A Minibinder Against a Flavobacteriaceae Helix-Turn-Helix Domain Protein

The target was a helix-turn-helix domain protein from Flavobacteriaceae, with the sequence: MKSEIQLSVINIIRELRNDNDLSQAGFADIIGVSYGMIGNIESTKFSHKYTIEQLQKATQFFSFPFERLFMSELEASKNKREVIDLLIERIKIYDR

The starting design was an 86-residue minibinder: MKTLAEKLLELIEEEAEKLDDIKKALAEAAIFTALNSDFPPEEKREIYKEILVALLKKMAKEGGEEVSEEEIEEEAERYLERLEEE

The predicted pose of the binder on its target:
Amino acid sequence: MKSEIQLSVINIIRELRNDNDLSQAGFADIIGVSYGMIGNIESTKFSHKYTIEQLQKATQFFSFPFERLFMSELEASKNKREVIDLLIERIKIYDR
Amino acid sequence: MKTLAEKLLELIEEEAEKLDDIKKALAEAAIFTALNSDFPPEEKREIYKEILVALLKKMAKEGGEEVSEEEIEEEAERYLERLEEE
């Protein structure tokens, strides 16, 4: 079962994939996973989730700031101390 | 020679096997943000300690152990001191 934060991250990556007209198989090639893995990750039926390395590859490919996986665009535009404080707070409240 | 941030990232990957990848990713994002800042070295070190404290609290909770705030702070400081000596 995926946590709320894991689902949010997966949904962000799925939207980026769709916005760039990439199939699940095409995206799997980009981040170096098996062609069925993206479907398993995006499905609510499975517990598959992205690893840190996969998230790094995905965000680099899409030129998407890594912290935007965990906060809104408005939050990410704040000064660096505020961004750090939000990320640390997210660690504290994240149950899984 | 590795920076303190680089050593901390390696420690998180090695020692935090119990944490899922999202908690590790949050910590990594915070470390990278601090590393790319103009904060003085002492402020960066304090930020790294705050990150470690948050992670250690989560590890203790997931392990079913009750550990005082003071014990967590001391453990975080010991990790940083060890990394600085390497």

All structures and binding effects described here, however believable, were computed and not measured.

The binder engaged the target mainly through its second and third helices. From helix 2, I22, A25, L26, A29 and A30 covered a largely hydrophobic target surface that included I5, F66, F70, L87 and I91. From helix 3, I47, I51 and A54 met target I84, I88 and I91, while E43 and E50 formed salt bridges with target R81. Each step below was made on the incumbent, the best design up to that point, and compared with it.

1. The predicted grip of the E50R variant on the target neither tightened nor loosened. In helix 3, E50 had paired with target R81 while lying near the like-charged D85. Arginine reversed the arrangement, pairing with D85, approaching R81 and also touching I88. Either charge thus met both attraction and repulsion, which may explain the even result. The starting design remained the incumbent.

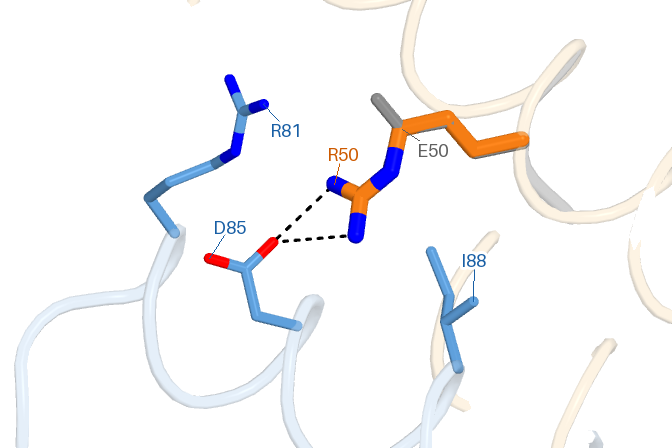
E50R beside target R81, D85 and I88, with the old side chain gray, the new one orange and target residues blue. Dashes in these pictures mark polar contacts in a single prediction; the text goes by what most predictions agree on, which may be fewer bonds.

2. The binder received T33W, and the computed outcome was a steep decline in binding. T33, in helix 2, had rested against target K80 and I84, whereas the tryptophan variant could not be placed on the target reliably. The indole ring was presumably too large for the space, and it was discarded.

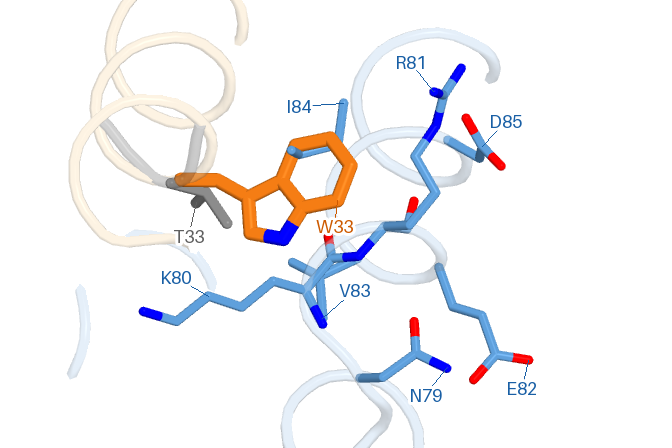
T33W laid onto the earlier design's pose, near target K80, V83 and I84.

3. L19S/T33I was predicted to leave the binder holding the target about as tightly. Loop position 19 made no lasting target contact as either residue. I33 kept the contact with target I84 and exchanged K80 for E67, while binder A25 lost touch with target F66. A modest branched side chain appeared to fit at 33, but the pair was not retained.

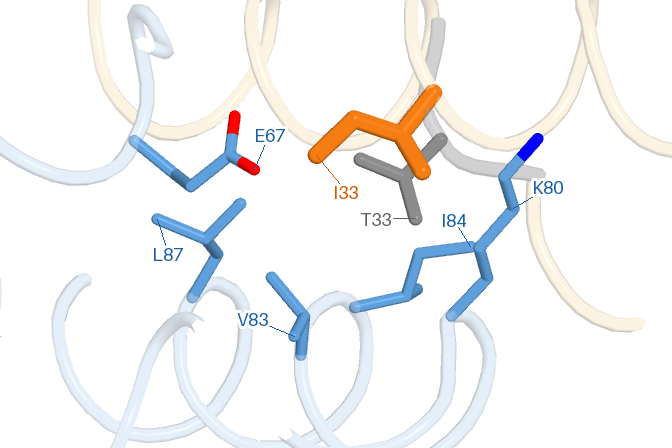
T33I with target E67, K80, V83, I84 and L87.

4. With K23F/E50V, modelled binding worsened greatly. K23 in helix 2 had lain against target Y94, and E50 had paired with target R81. Both charged residues became hydrophobic, and no dependable complex emerged to show which change mattered. Both were dropped.

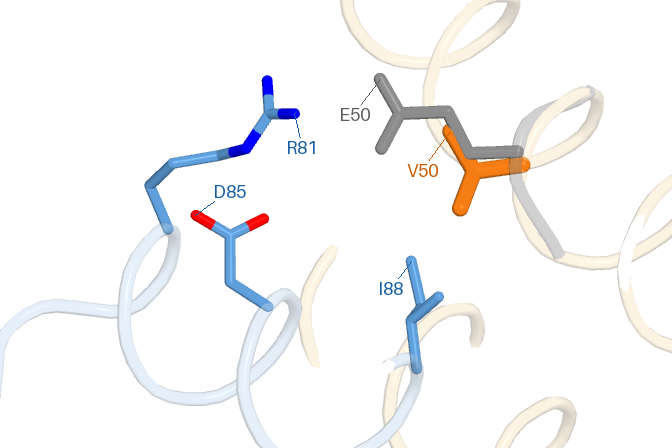
E50V laid onto the earlier design's pose, near target R81, D85 and I88.

5. The predicted verdict on T33L/K58N was steady binding. L33 met target V83 and I84 in place of K80 and I84. In helix 3, K58 had leaned on target I91 and K92 and hydrogen-bonded to the backbone of K92 and Y94; the shorter asparagine bonded only to the backbone of I91. Binder K23 also gained a bond there, while D20 and I22 lost contacts with target Y94. Gains and losses may have cancelled, and the incumbent stood.

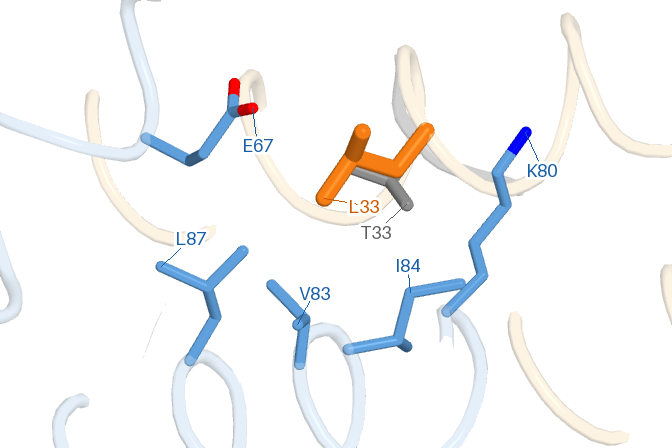
T33L with target E67, K80, V83, I84 and L87.

6. Under D20W/D21Q, predicted affinity diminished. Loop residue D20 had hydrogen-bonded to target Q6 and Y94, whereas tryptophan lay against S3 and R96, bonding to the latter's backbone. D21, in helix 2, had contacted target T51 and I52 and bonded to the I52 backbone, but glutamine only grazed them. Target Y94 also lost binder I22 and K23 and gained L26. The short aspartates seemingly suited this region better, though their roles were not separated, and both stayed.

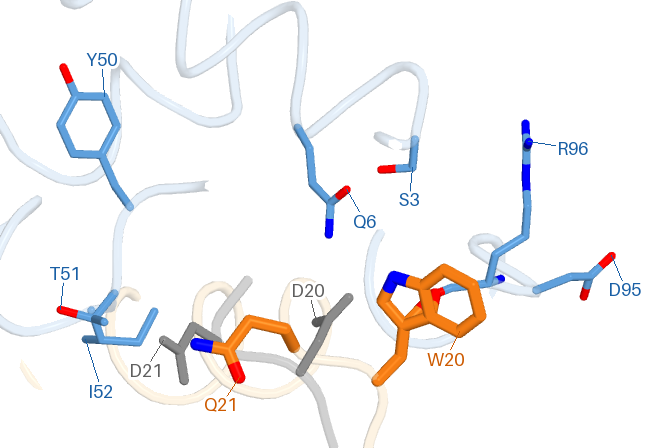
D20W/D21Q among target S3, Q6, T51, I52 and R96.

7. The predicted grip of the E28Y variant tightened. In helix 2, E28 had hydrogen-bonded to target Q56; tyrosine instead settled against I52. Covering that hydrophobic side chain probably repaid the loss of a bond for which water could compete. Target Y94 meanwhile gained binder L26 and lost contacts with D20, I22 and K23. This variant became the incumbent.

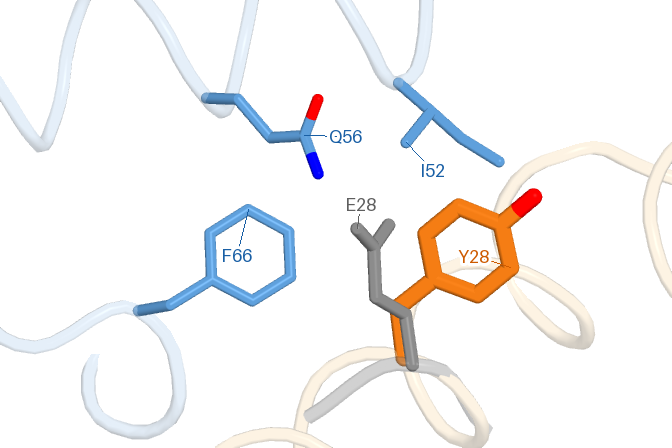
E28Y with target I52, Q56 and F66.

8. The binder next received A29N/E43Q, and the computed outcome was a decline. N29 kept alanine's contacts with target F66 and L87 and added E67, but brought a polar amide onto a hydrophobic patch. Q43 lost the salt bridge to target R81 and scarcely reached it. Either could have been costly, and neither was kept.

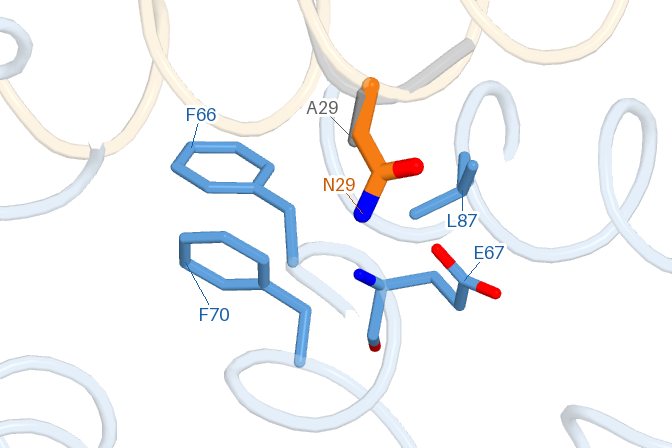
A29N with target F66, E67, F70 and L87.

9. K23E/T33I was predicted to leave the binder holding the target more tightly. In the incumbent, K23 had bonded to the backbone of target Y94 and R96; glutamate lay against Y94 and formed a salt bridge with R96. I33 added target E67 to the K80 and I84 contacts. Binder K18 and D20 gained polar contacts, while K58 lost a salt bridge to target D95. Since T33I had brought no evident gain in step 3, the new charge pair was the likelier cause, but it was not tested alone. Both substitutions were carried forward.

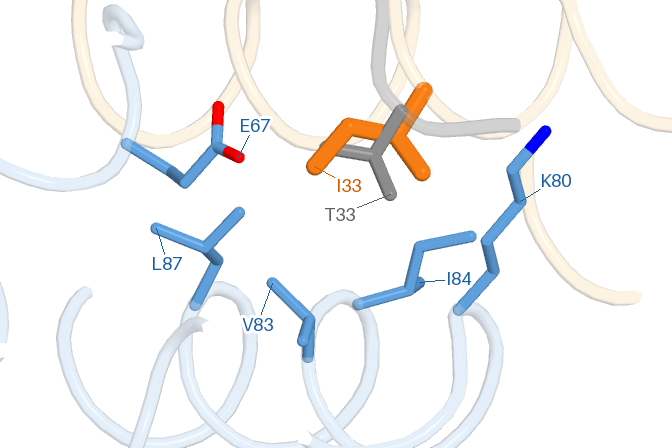
T33I beside target E67, K80, V83, I84 and L87.

10. With F39Y, modelled binding held. This loop phenylalanine had touched target K80, R81 and I84. Tyrosine added a hydrogen bond to the R81 backbone but lost I84, apparently an even exchange, and F39 stayed.

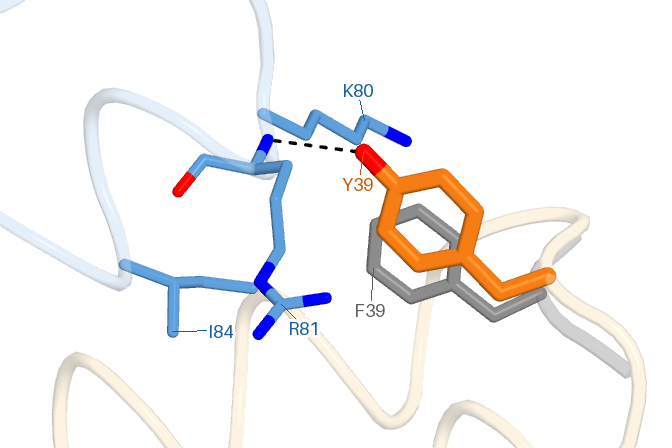
F39Y with target K80, R81 and I84.

11. The predicted verdict on L55Y was steady binding. L55, in helix 3, had only brushed target I91, and tyrosine found no consistent partner. The position seemed too peripheral for a larger ring to help, and the incumbent was unchanged.

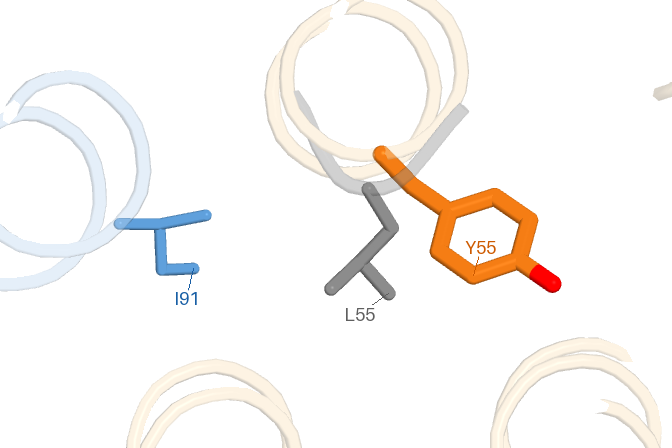
L55Y near target I91.

12. Under L26V, predicted affinity was retained. In helix 2, leucine had met target F70, R90 and I91; valine kept F70 and I91 and exchanged R90 for L87 and Y94. Nearby, binder D21 gained contacts and D20 lost some. The hydrophobic patch apparently accepted either aliphatic residue, and L26 stayed.

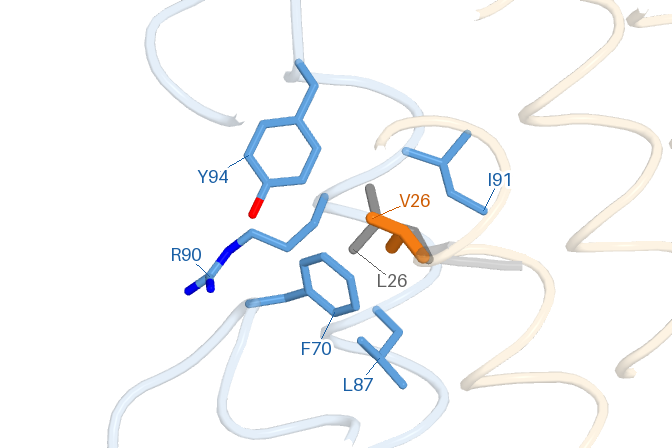
L26V with target F70, L87, R90, I91 and Y94.

13. The predicted grip of the I22Q/E23D variant loosened. Q22 still reached target I5 and Q6 but lost isoleucine's contacts with F70 and Y94. The shorter D23 gave up both Y94 and the R96 salt bridge, merely skimming I91. Binder D20 also let go of Y94. Lost hydrophobic cover and lost reach were both plausible causes, and the pair was set aside.

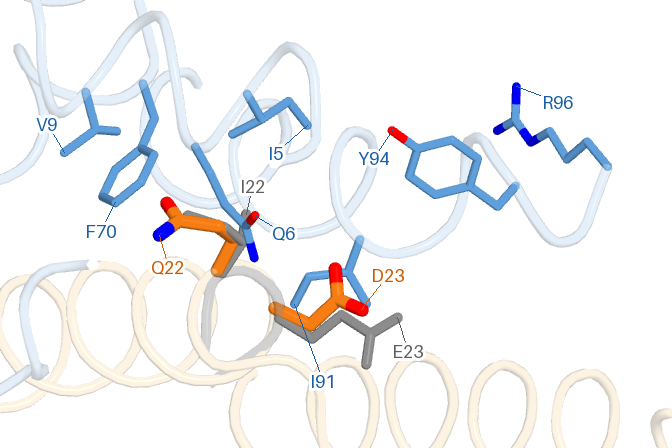
I22Q/E23D among target I5, Q6, F70, I91, Y94 and R96.

14. The substitutions E43F/A54L were made in helix 3, and the computed outcome was a severe decline. E43 had paired with target R81, and A54 had sat against target I91. The variant yielded no trustworthy arrangement, so a missing salt bridge could not be distinguished from crowding at 54. Both were rejected.

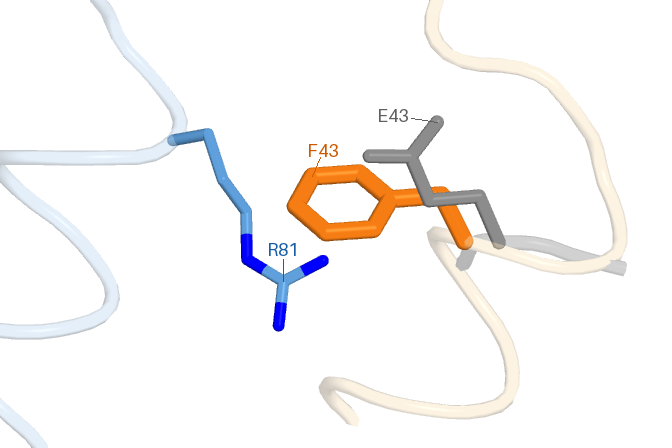
E43F laid onto the earlier design's pose, near target R81.

15. A25Y was predicted to leave the binder holding the target far more tightly. Alanine, in helix 2, had touched target F66 and F70. Tyrosine extended among Q6, I52, L55 and F70 of the target, hydrogen-bonding to Q6 and the Y50 backbone. It appeared to fill a pocket that alanine had left vacant, with the ring covering hydrophobic walls and the hydroxyl finding polar partners. Binder I22 and K24 gave up contacts with F70 and I52, respectively. The variant became the incumbent.

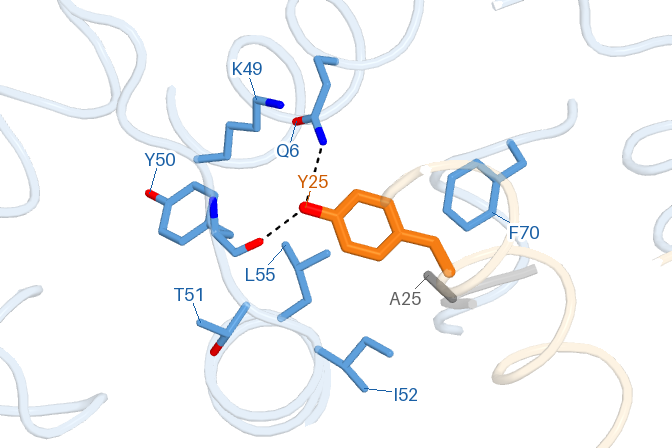
A25Y with target Q6, Y50, I52, L55 and F70.

16. With S37A/K58M, modelled binding worsened. Loop position 37 hardly touched target K80 as either residue, although neighboring binder N36 lost its backbone bond to K80. M58 still lay on target I91 and K92, but lacked the amino group with which lysine had bonded to the backbone of I91, K92 and Y94. Binder K57 also came near the like-charged K92. The pair was not adopted.

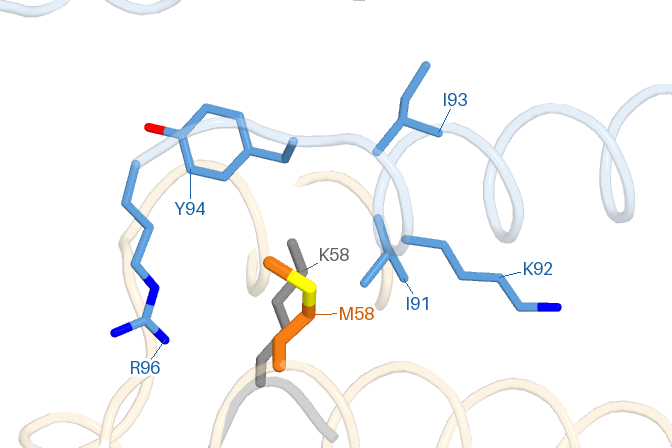
K58M with target I91, K92, I93, Y94 and R96.

17. The predicted verdict on A30V/K58M was weaker binding. In helix 2, V30 added target I84 and I88 to alanine's contact with L87, but M58 again lacked the backbone bonds and now only glanced off the target. Binder L55 also lost I91. Two declines with methionine, against no change when asparagine kept a backbone bond in step 5, suggested a need for a donor at 58, though that position was never varied alone. The incumbent stood.

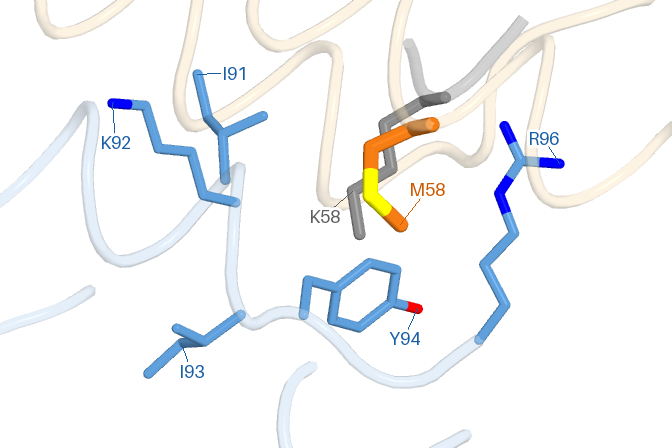
K58M beside target I91, K92, I93, Y94 and R96.

The best design overall was that of step 15, carrying K23E/A25Y/E28Y/T33I. It had a confidently modelled interface and was predicted to bind far better than the starting design.

Its sequence was: MKTLAEKLLELIEEEAEKLDDIEKYLAYAAIFIALNSDFPPEEKREIYKEILVALLKKMAKEGGEEVSEEEIEEEAERYLERLEEE

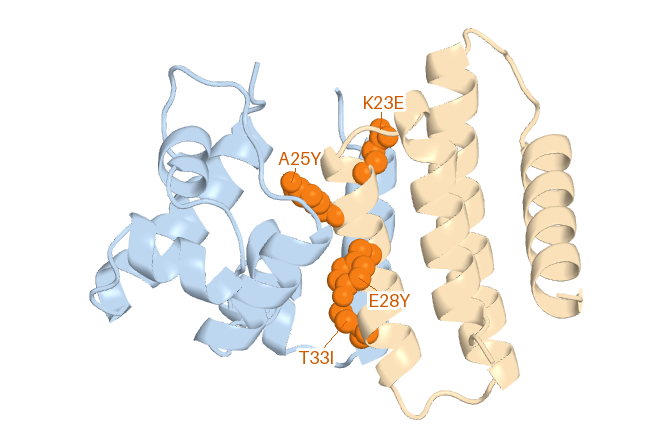
The final complex, with the target pale blue, the binder pale orange and side chains that differ from the start as orange spheres.

For this target, the predictions favored a hydrophobic center on binder helix 2 with well-placed polar groups around it. The clearest gains came from tyrosine at 25, which filled the space among target Q6, I52, L55 and F70, and tyrosine at 28, which covered target I52. Aliphatic residues at binder positions 22, 26, 29 and 30 completed the center, with leucine or valine serving at 26. Position 33 accepted threonine, isoleucine or leucine, but not tryptophan.

Around that center, on the evidence of paired substitutions, the predictions favored aspartates at 20 and 21, glutamate at 23 to reach target R96, glutamate at 43 opposite target R81, and a hydrogen-bond donor at 58 for the target backbone around I91 to Y94. Either charge served at 50, and tyrosine added nothing at 39 or 55. The same paired steps argued against polar amides at 22 and 29, bulk at 54, and hydrophobic replacements for the charged residues at the rim.